How does a nanobody hold on to a helical surface crowded with carboxylates? Acidic side chains are costly to pull out of water without a polar partner, while the aromatic and aliphatic groups among them invite packing. This is the problem posed by a site on the Protein CR006 P-loop domain-containing protein from Spirosoma agri.

Target sequence: MKDKIIIFDDPLSSLDYNRRRRTVREIIKLVSKAKQVIVLSHNDALVHELYCAREVKKSRISYYIGQIEQSSVLLPFDIEDHVKGKDHLNKSYKSLKNFLASPNLSNKNDCLENIRIALESSIKKKNFTLIENHNKTFTDLIKTLEENTAILFRGQNDKSKVIDTLRDLDSVSWPVHHGQACDIDMNWSNSPENITLEELKGYVEDTINLIDHVL

Starting nanobody: QVQLQESGGGLVQAGGSLRLSCAVSGSSFDIYRMGWYRQAPGKQREFVASIRRFGNIYYRDSVKGRFTISRDNAKNTVYLQMNSLKPEDTAVYYCNAKFYDPDDDGRPYRYWGQGTQVTVSS

Folding the sequences together gives this model.
């Protein structure tokens, strides 16, 4: 066994929680007994559970199989970031929907942050295989969308219009740089130009529309 | 250096119309959003209308149907056509322009005009 490489090719075909946990246990038992264990899977929960196991923490490596042009390639992959990104999208999206149901300014900074999180997570999720660096900020993701001709938008949306909308949404949550722009605002959080409820509602509606119908 | 200059304010009777203009000079970057804000004495500055480069438009609810914002991208100028003016529209109207600088890590910049007075008499 110690001189063997063990390959599991898609070892779980169901979403059954009990089967997944049993499969993970059996694979982990082999890690200490084999030279190498390789797991190929489309199941995010299986991959994440294997990756987070204490028994493999010092020896684990994860990749995804991507496509560059017409060739398959192994690309760096952070399964924890991927799973966190899905959770971040669900939470931020729900928060924005709750805001639309009862609009108020009491938590405007949280709302602006959720706009960024929801858009960033949606872009990463939709274009997972086309984005090579998943540590990119929202600003950098917008540049990636603009430059990459393989990334398409739903609903016959004009790319230039989508990019301009994303940049406006990026800018409302981005601190104004003090002393650089002849603006009288010295501190973004205390700016005399505070976002109004109508503006914030419009930005949240834009964000929801982008996530639901465009990205 | 970037400068915003409002014009078109003045005194008008209720029910009348005014057209505000704001020209931006000195910019080397595209202006992603231009807008109008207003401030009456003793009140907070409030949003009136904004327009993106490709025509996405937002209005304060109380001015919808009465005010129309438009822009001329070639002239970097935004307009606010104000019809059916009411005394509560009396304020100093400020132009705002927002730039996105890709060479400075995408940092947004905002510039304000000096304001133009609009007075609506009953």
């Amino acid at each position: 066994m110690k001189d063997k490489i063990i390959i599991f090719d898609d070892p779980l075909s169901s979403l059954d929680y009990n089967r997944r946990r049993r499969t993970v246990r059996e694979i982990i038992k082999l890690v200490s007994k084999a030279k190498q264990v390789i797991v190929l899977s489309h199941n995010d929960a299986l991959v994440h559970e294997l990756y987070c196991a204490r028994e493999v923490k010092k020896s684990r490596i994860s990749y995804y199989i991507g496509q560059i042009e017409q060739s398959s390639v192994l690309l760096p992959f952070d399964i924890e970031d991927h799973v966190k990104g899905k959770d971040h999208l669900n939470k931020s999206y729900k928060s924005l929907k709750n805001f639309l149901a009862s609009p108020n300014l009491s938590n405007k900074n949280d709302c602006l942050e959720n706009i960024r999180i929801a858009l960033e997570s949606s872009i990463k999720k939709k274009n997972f295989t086309l984005i090579e660096n998943h540590n990119k900020t929202f600003t950098d993701l917008i540049k990636t969308l603009e430059e990459n001709t393989a990334i398409l938008f739903r609903g016959q949306n004009d790319k230039s219009k989508v990019i301009d909308t994303l940049r406006d949404l990026d800018s409302v949550s981005w601190p104004v740089h003090h002393g650089q722009a002849c603006d009288i605002d010295m501190n973004w959080s205390n700016s005399p130009e505070n976002i109004t409820l109508e503006e914030l509602k419009g930005y949240v509606e834009d964000t929801i529309n982008l996530i639901d119908h465009v990205l | 250096q970037v400068q915003l200059q409002e014009s078109g304010g003045g005194l008008v009777q209720a029910g009348g119309s005014l057209r505000l203009s704001c020209a931006v000079s000195g910019s080397s970057f595209d202006i992603y959003r231009m807008g109008w804000y207003r401030q009456a004495p003793g009140k907070q500055r409030e949003f009136v209308a904004s327009i993106r480069r490709f025509g996405n438009i937002y209005y304060r609810d109380s001015v919808k149907g009465r005010f129309t914002i438009s822009r001329d991208n070639a002239k970097n100028t935004v307009y606010l056509q104000m019809n059916s003016l009411k005394p509560e529209d009396t304020a100093v109207y400020y132009c705002n322009a927002k730039f996105y600088d890709p060479d400075d890590d995408g940092r947004p910049y905002r510039y304000w005009g000096q304001g133009t007075q609009v007075t609506v008499s009953s």

All structures and binding outcomes here are computational estimates, and none has been measured. Numbering is sequential along each chain rather than by an antibody scheme; in what follows, numbers above 130 belong to the target and lower ones to the binder. Each mutant is made from, and compared with, the best design so far, called the parent.

## Mutant 1

What does p.Arg33Leu + p.Phe54Glu do to the starting design? Computed binding goes down sharply, so the parent stays. In the parent, Arg33 in CDR1 forms a salt bridge with target Glu199 and a hydrogen bond with Tyr203, while Phe54 in CDR2 rests against Ser160, Lys161 and Asp164. The mutant cannot be placed reliably, but removing a cation and adding a carboxylate plausibly suits this acidic surface poorly.

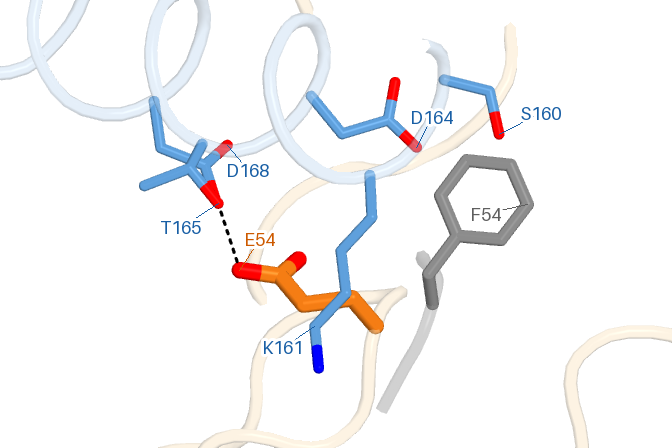
The p.Phe54Glu edit near target Ser160, Lys161 and Asp164, with the old side chain gray, the new one orange and target residues blue. Throughout, dashed lines are the polar contacts of just the one model drawn; a bond that most other predictions lack is treated as absent in the text.

## Mutant 2

How does p.Tyr32Ile + p.Arg107Tyr fare? Predicted binding is stronger, and this becomes the parent. In CDR1, Ile32 lies against target Asp168, whereas tyrosine met Asp164 and Arg167. In CDR3, Tyr107 keeps arginine's contact with Trp174. Elsewhere, binder Tyr100 reaches Asp170 and Pro102 gains a backbone hydrogen bond to Lys143, so the benefit may come from CDR3 settling differently.

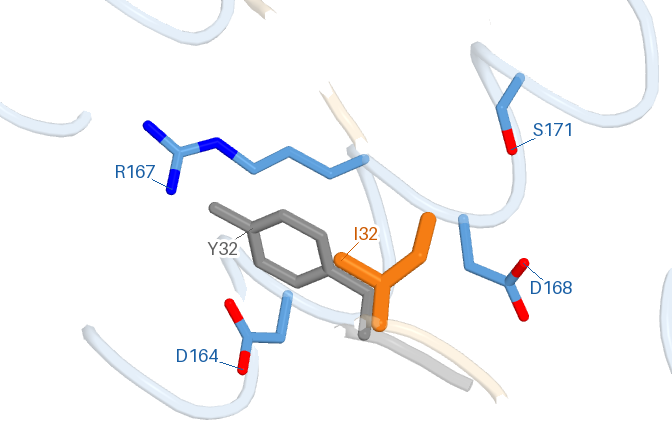
The p.Tyr32Ile edit beside target Asp164, Arg167 and Asp168.

## Mutant 3

What follows from p.Ile32Phe + p.Tyr100Asn? The modelled interaction gets much weaker, and both edits are dropped. The parent's Ile32 touches target Asp168, and Tyr100 in CDR3 covers Arg167 and hydrogen-bonds to Asp170. Asparagine may be too short to replace that ring, or phenylalanine may fit awkwardly; no dependable pose emerges to decide.

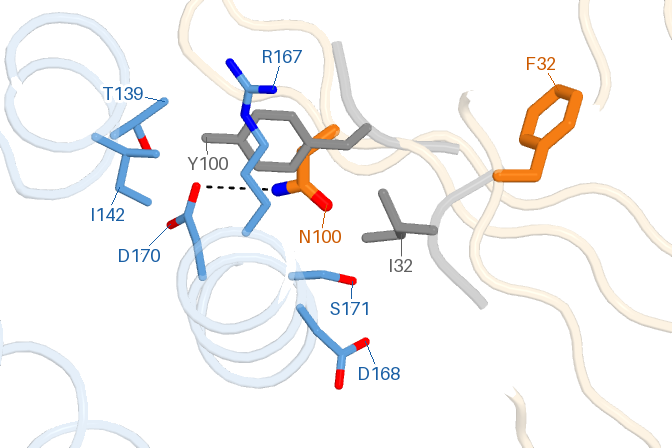
The p.Ile32Phe + p.Tyr100Asn edits among target Arg167, Asp168 and Asp170.

## Mutant 4

How does CDR2 respond to p.Phe54Thr + p.Tyr58Glu? The pair is predicted to impair binding severely and is discarded. It removes two rings, one on target Ser160, Lys161 and Asp164, the other lying over Gly202 and hydrogen-bonding to Asp206. The new arrangement is uncertain, though lost packing and repulsion between Glu58 and Asp206 are reasonable suspects.

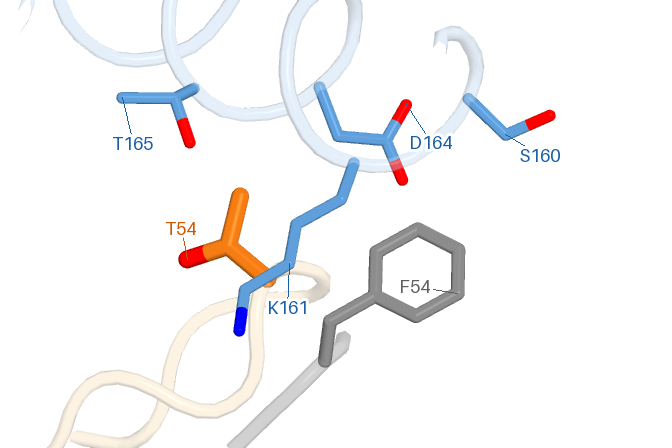
The p.Phe54Thr edit, laid onto the parent's pose, near target Ser160, Lys161 and Asp164.

## Mutant 5

Does p.Arg33His + p.Ser50Phe make a difference? Computed binding is about the same, and the parent remains. His33 replaces arginine's salt bridge, made to target Asp168 in this parent, with a hydrogen bond, and gives up Tyr203. Phe50 in CDR2 picks up Tyr203, where serine had no lasting contact. The pose moves, and the gain may offset the loss.

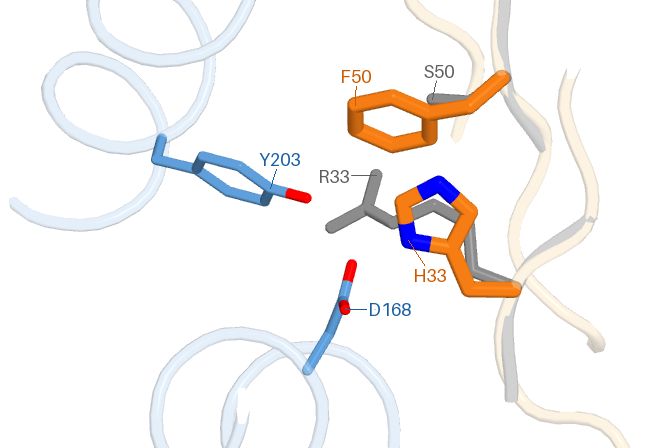
The p.Arg33His + p.Ser50Phe edits by target Asp168 and Tyr203, with the parent laid onto the new pose.

## Mutant 6

What happens when p.Phe54Arg + p.Tyr100Arg adds two positive charges? Predicted binding is far weaker, and neither is kept. Gone are the rings that met target Ser160, Lys161 and Asp164 from position 54, and Arg167 and Asp170 from position 100. No trustworthy pose results, but each patch already holds a basic residue, which may make arginine unwelcome.

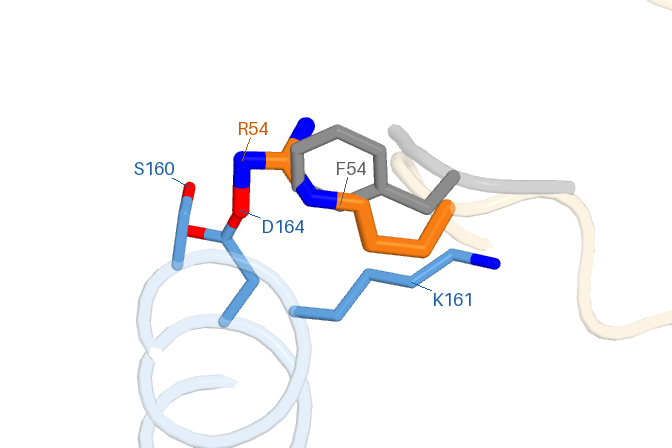
The p.Phe54Arg edit facing target Ser160, Lys161 and Asp164.

## Mutant 7

And when p.Arg52His + p.Arg110Ser removes two arginines? Computed binding goes down steeply, leaving the parent in place. Arg52 in CDR2 bridges target Asp168 and Asp206, whereas Arg110 in CDR3 only grazes Trp188. A shorter, mostly neutral histidine probably cannot span both acids, although the mutant's placement is too uncertain to establish the cause.

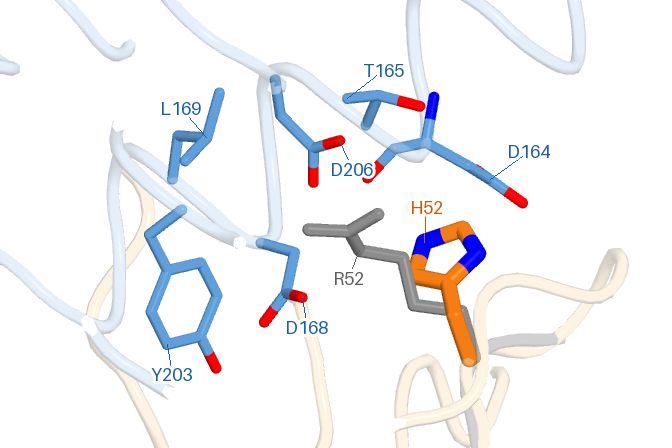
The p.Arg52His edit, laid onto the parent's pose, near target Asp168 and Asp206.

## Mutant 8

What is the effect of p.Pro102Leu + p.Asp105Gly in CDR3? The modelled interaction gets weaker, so the parent stands. Pro102 hydrogen-bonds through its backbone to target Lys143, and Asp105 bonds to Thr139, Trp174 and His178. Their replacements make only glancing contacts, and binder Asp103 loses its salt bridge to Lys143. Removing proline and introducing glycine may also loosen the loop.

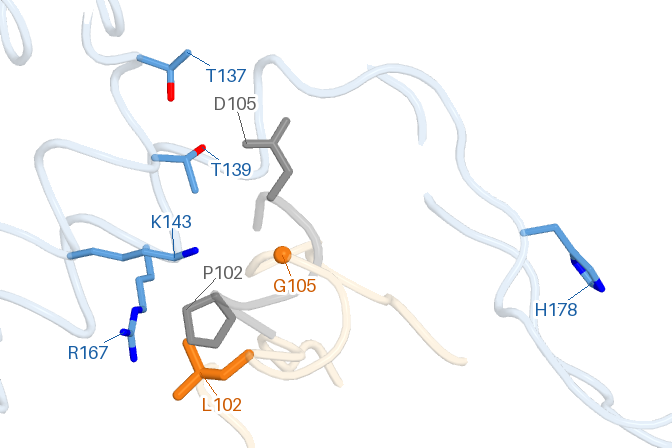
The p.Pro102Leu + p.Asp105Gly edits near target Thr139, Lys143 and His178.

## Mutant 9

Where does p.Arg52Leu + p.Tyr107Arg lead? Computed binding goes up, and both edits carry forward. Leu52 surrenders the salt bridges to target Asp168 and Asp206 and sits against Asp164 and Asp168, while binder Asn56 gains a hydrogen bond to Thr165. The restored Arg107 keeps Trp174 and pairs with Asp183. The bridges from position 52 thus appear replaceable, though neither edit can claim the gain alone.

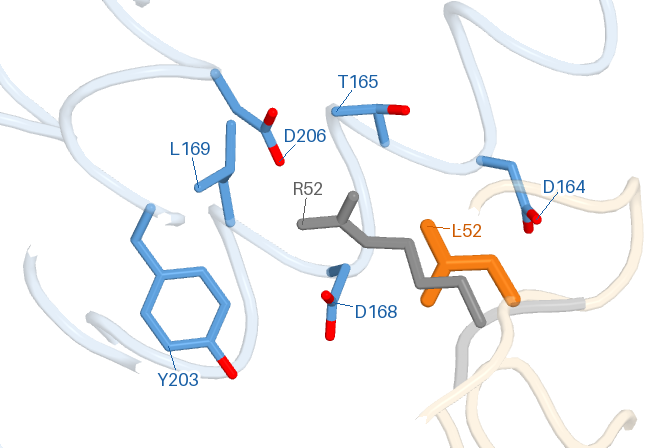
The p.Arg52Leu edit among target Asp164, Asp168 and Asp206.

## Mutant 10

How does p.Leu52Val + p.Tyr109Arg compare? Predicted binding is weaker, and the pair is set aside. Val52 meets target Asp164 and Asp168 just as leucine does, and position 109 in CDR3 skims Asp183 with either side chain. Smaller changes occur elsewhere, but the contacts do not explain the decline.

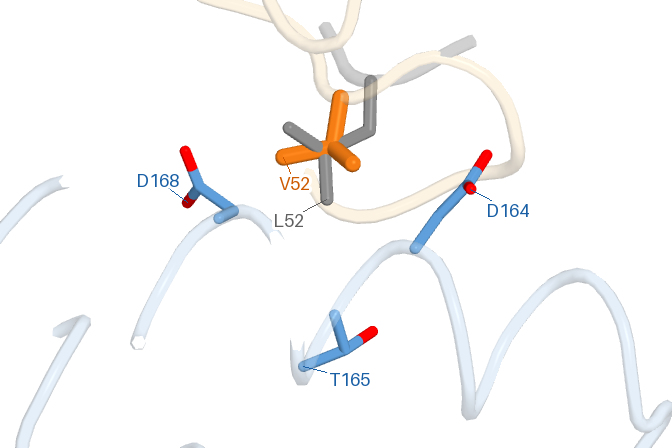
The p.Leu52Val edit beside target Asp164, Thr165 and Asp168.

## Mutant 11

What about p.Phe54Leu + p.Pro108Ala? The modelled interaction holds roughly steady, and the parent is retained. Leu54 preserves the packing against target Ser160, Lys161 and Asp164 and the backbone hydrogen bond to Asp164, suggesting that hydrophobic bulk matters more here than aromaticity. Ala108 in CDR3 largely gives up proline's contacts with Ser171, Trp174 and Trp188, at no evident net cost.

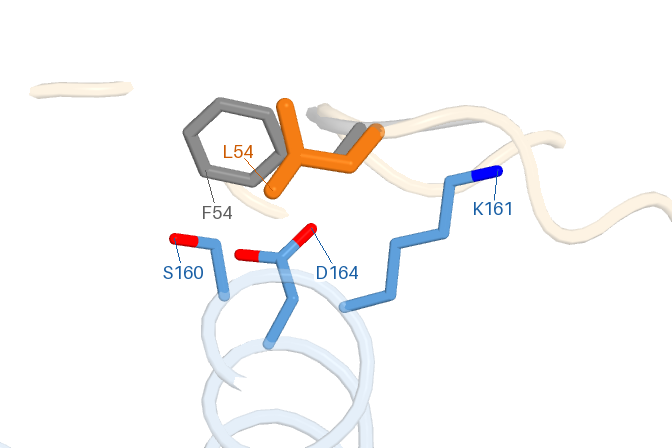
The p.Phe54Leu edit next to target Ser160, Lys161 and Asp164.

## Mutant 12

What comes of p.Leu52Arg + p.Tyr100Glu? It is predicted to impair binding greatly and is not adopted. Arg52 recovers its bridges to target Asp168 and Asp206, but Glu100 holds none of tyrosine's contacts with Arg167, Asp170 and Ser171. The binder shifts, and CDR3 loses two links to Lys143. Repulsion from Asp170 could contribute, as could the loss of leucine.

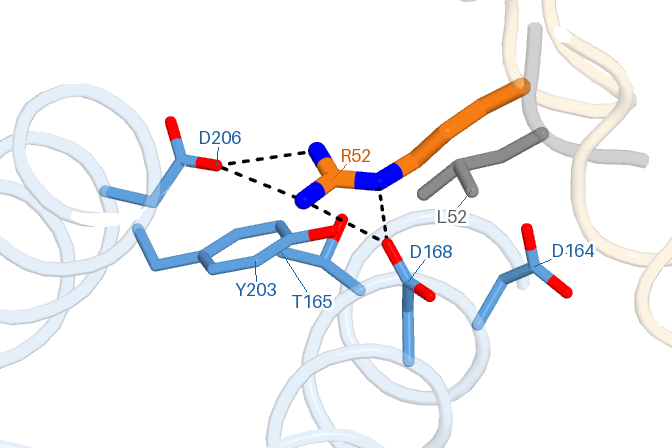
The p.Leu52Arg edit near target Asp168, Tyr203 and Asp206.

## Mutant 13

How does CDR3 take p.Asp105Gly + p.Arg107Leu? Computed binding goes down, so the parent continues. Gly105 lacks aspartate's hydrogen bonds to target Thr137, Thr139 and His178. Leu107 lies against Trp174 and Cys182 but cannot form arginine's salt bridge with Asp183. As in the earlier Gly105 mutant, binder Asp103 loses its bridge to Lys143, hinting that this polar network supports the loop.

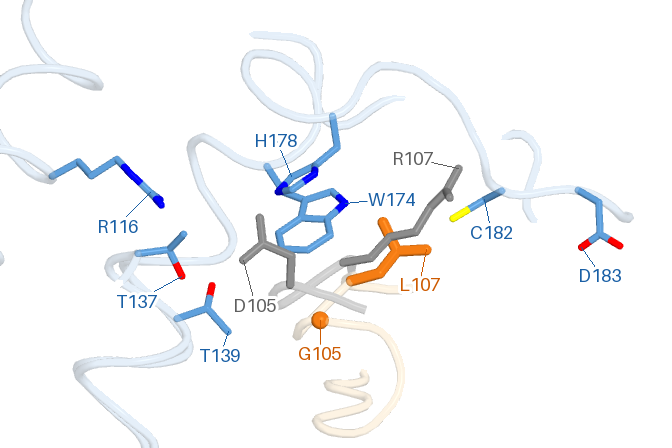
The p.Asp105Gly + p.Arg107Leu edits among target Thr139, Trp174, His178 and Asp183.

## Mutant 14

What does p.Asp30Arg + p.Ile32Gly do in CDR1? The modelled interaction gets stronger, making this the parent. Position 30 has no stable target contact before or after, and Gly32 drops isoleucine's faint ones. The pose changes: binder Leu52 reaches Thr165, Asn56 switches its hydrogen bond to Asp206, and Tyr58 bonds to the Gly202 backbone. Binder Arg53 loses a bridge to Asp164 but escapes the like charge of Arg167. Reduced bulk or more positive charge may be helping indirectly.

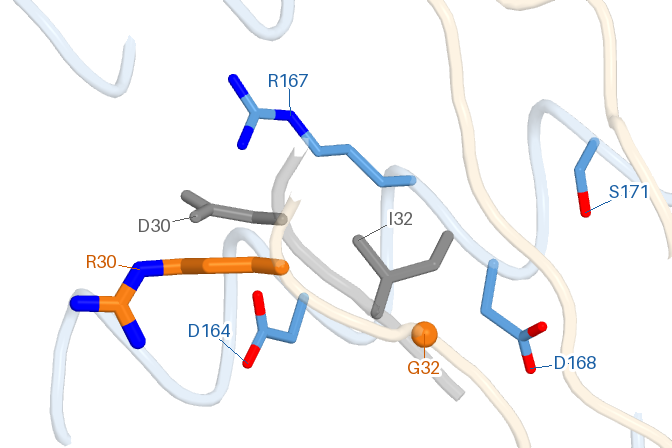
The p.Asp30Arg + p.Ile32Gly edits with target Asp164, Arg167 and Asp168.

## Mutant 15

Does p.Pro102Leu + p.Arg110Asp move the balance? Predicted binding is essentially unchanged, and so is the parent. Neither residue at 102 engages the target steadily. Arg110 brushes Met186 and Trp188, whereas Asp110 makes a main-chain hydrogen bond with Asn187. As the binder repositions, its Arg33 trades Asp168 for Glu199, in what may be an even exchange.

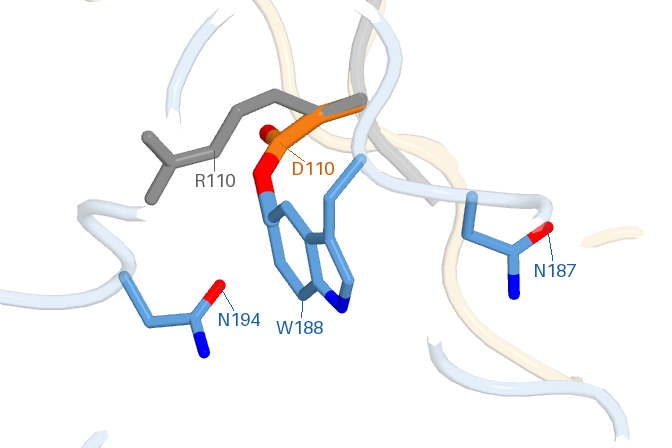
The p.Arg110Asp edit by target Asn187 and Trp188, with the parent laid onto the new pose.

## Mutant 16

What of the more hydrophobic p.Arg107Met + p.Tyr109Phe? Computed binding stays about level, and the edits are not carried forward. In a shifted pose, Met107 leaves target Trp174 for Cys182 and Ile184, while Phe109 keeps Met186 and adds Ile184. This nonpolar stretch seems to accept alternative packing without rewarding it.

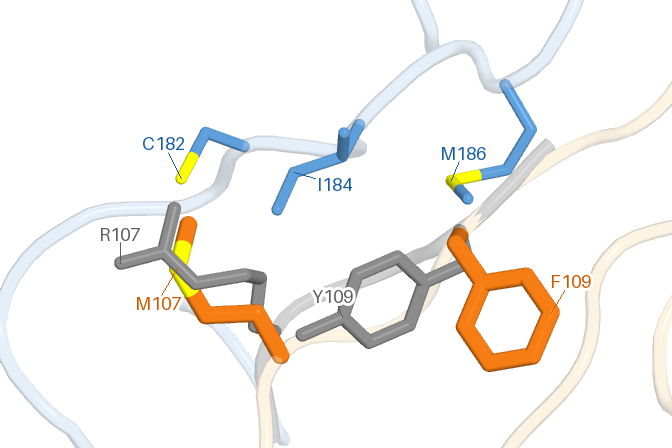
The p.Arg107Met + p.Tyr109Phe edits by target Cys182, Ile184 and Met186, with the parent laid onto the new pose.

## Mutant 17

How does the more polar p.Leu52Gln + p.Tyr100Asp perform? The modelled interaction gets weaker, and the parent is kept. With the binder displaced, Gln52 retains target Asp168 and hydrogen-bonds to Tyr203, but loses leucine's packing against Asp164 and Thr165. Of tyrosine's light contacts with Arg167, Asp168 and Ser171, Asp100 keeps only the last. Lost packing or added negative charge could be responsible.

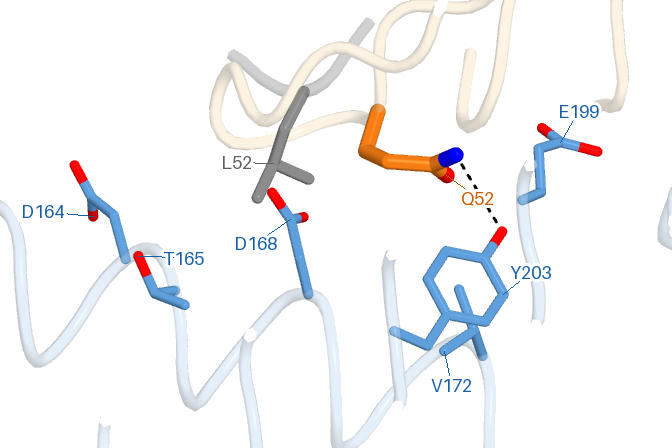
The p.Leu52Gln edit among target Asp164, Thr165, Asp168 and Tyr203.

## Mutant 18

What results from p.Asn56Met + p.Arg110Lys? Predicted binding is weaker, and neither edit stays. Met56 in CDR2 touches target Thr165 and Asp206 but cannot donate asparagine's hydrogen bond to Asp206, and binder Leu52 loses Asp164. Lys110 merely exchanges marginal contacts with Met186 and Trp188 for one with Asn187, so CDR2 is the likelier, though unproven, source of the loss.

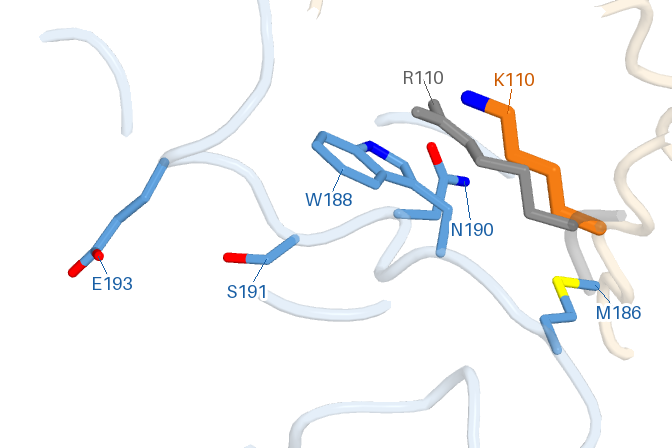
The p.Arg110Lys edit near target Met186 and Trp188.

## What the predictions favor

The best design overall is mutant 14, whose predicted binding is far stronger than that of the start, with a confidently modelled interface. Its net change is p.Asp30Arg + p.Tyr32Gly + p.Arg52Leu, since position 107 returns to arginine.

Final sequence: QVQLQESGGGLVQAGGSLRLSCAVSGSSFRIGRMGWYRQAPGKQREFVASILRFGNIYYRDSVKGRFTISRDNAKNTVYLQMNSLKPEDTAVYYCNAKFYDPDDDGRPYRYWGQGTQVTVSS

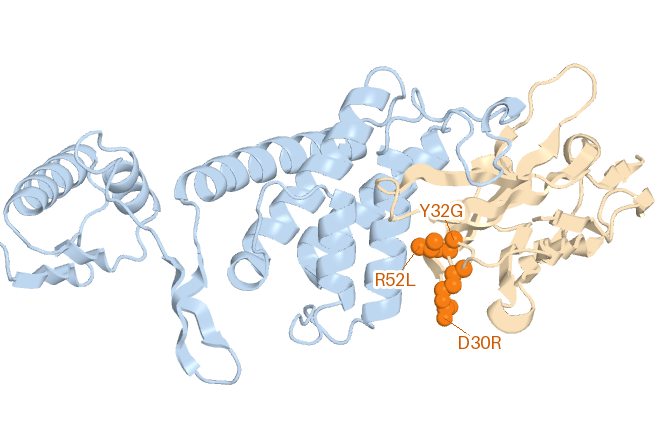
The whole final complex, with the target pale blue, the binder pale orange and side chains that differ from the start as orange spheres.

Because the edits come in pairs, preferences at single positions remain inferences. The predictions favor a CDR2 that combines packing with neutral hydrogen-bond donors: leucine at 52 against target Asp164, Thr165 and Asp168, phenylalanine or leucine at 54 against Ser160 and Lys161, and Asn56 and Tyr58 bonding to Asp206. Binder Arg33 supplies a countercharge to Asp168, and framework Tyr37 and Phe47 meet Glu199. Glycine at 32 with arginine at 30 is favored even without direct contact.

In CDR3, binder Arg107, Pro108 and Tyr109 cover target Trp174 and Met186, with some latitude for nonpolar substitutes. The predictions also favor keeping Tyr100 and Asp105, as every mutant replacing either fares worse. They argue against charged or small polar residues at 54 and 100, and against trading away the hydrogen bonds at 56 and 58. On this acidic site, they reward well-placed packing and hydrogen bonds more consistently than extra salt bridges.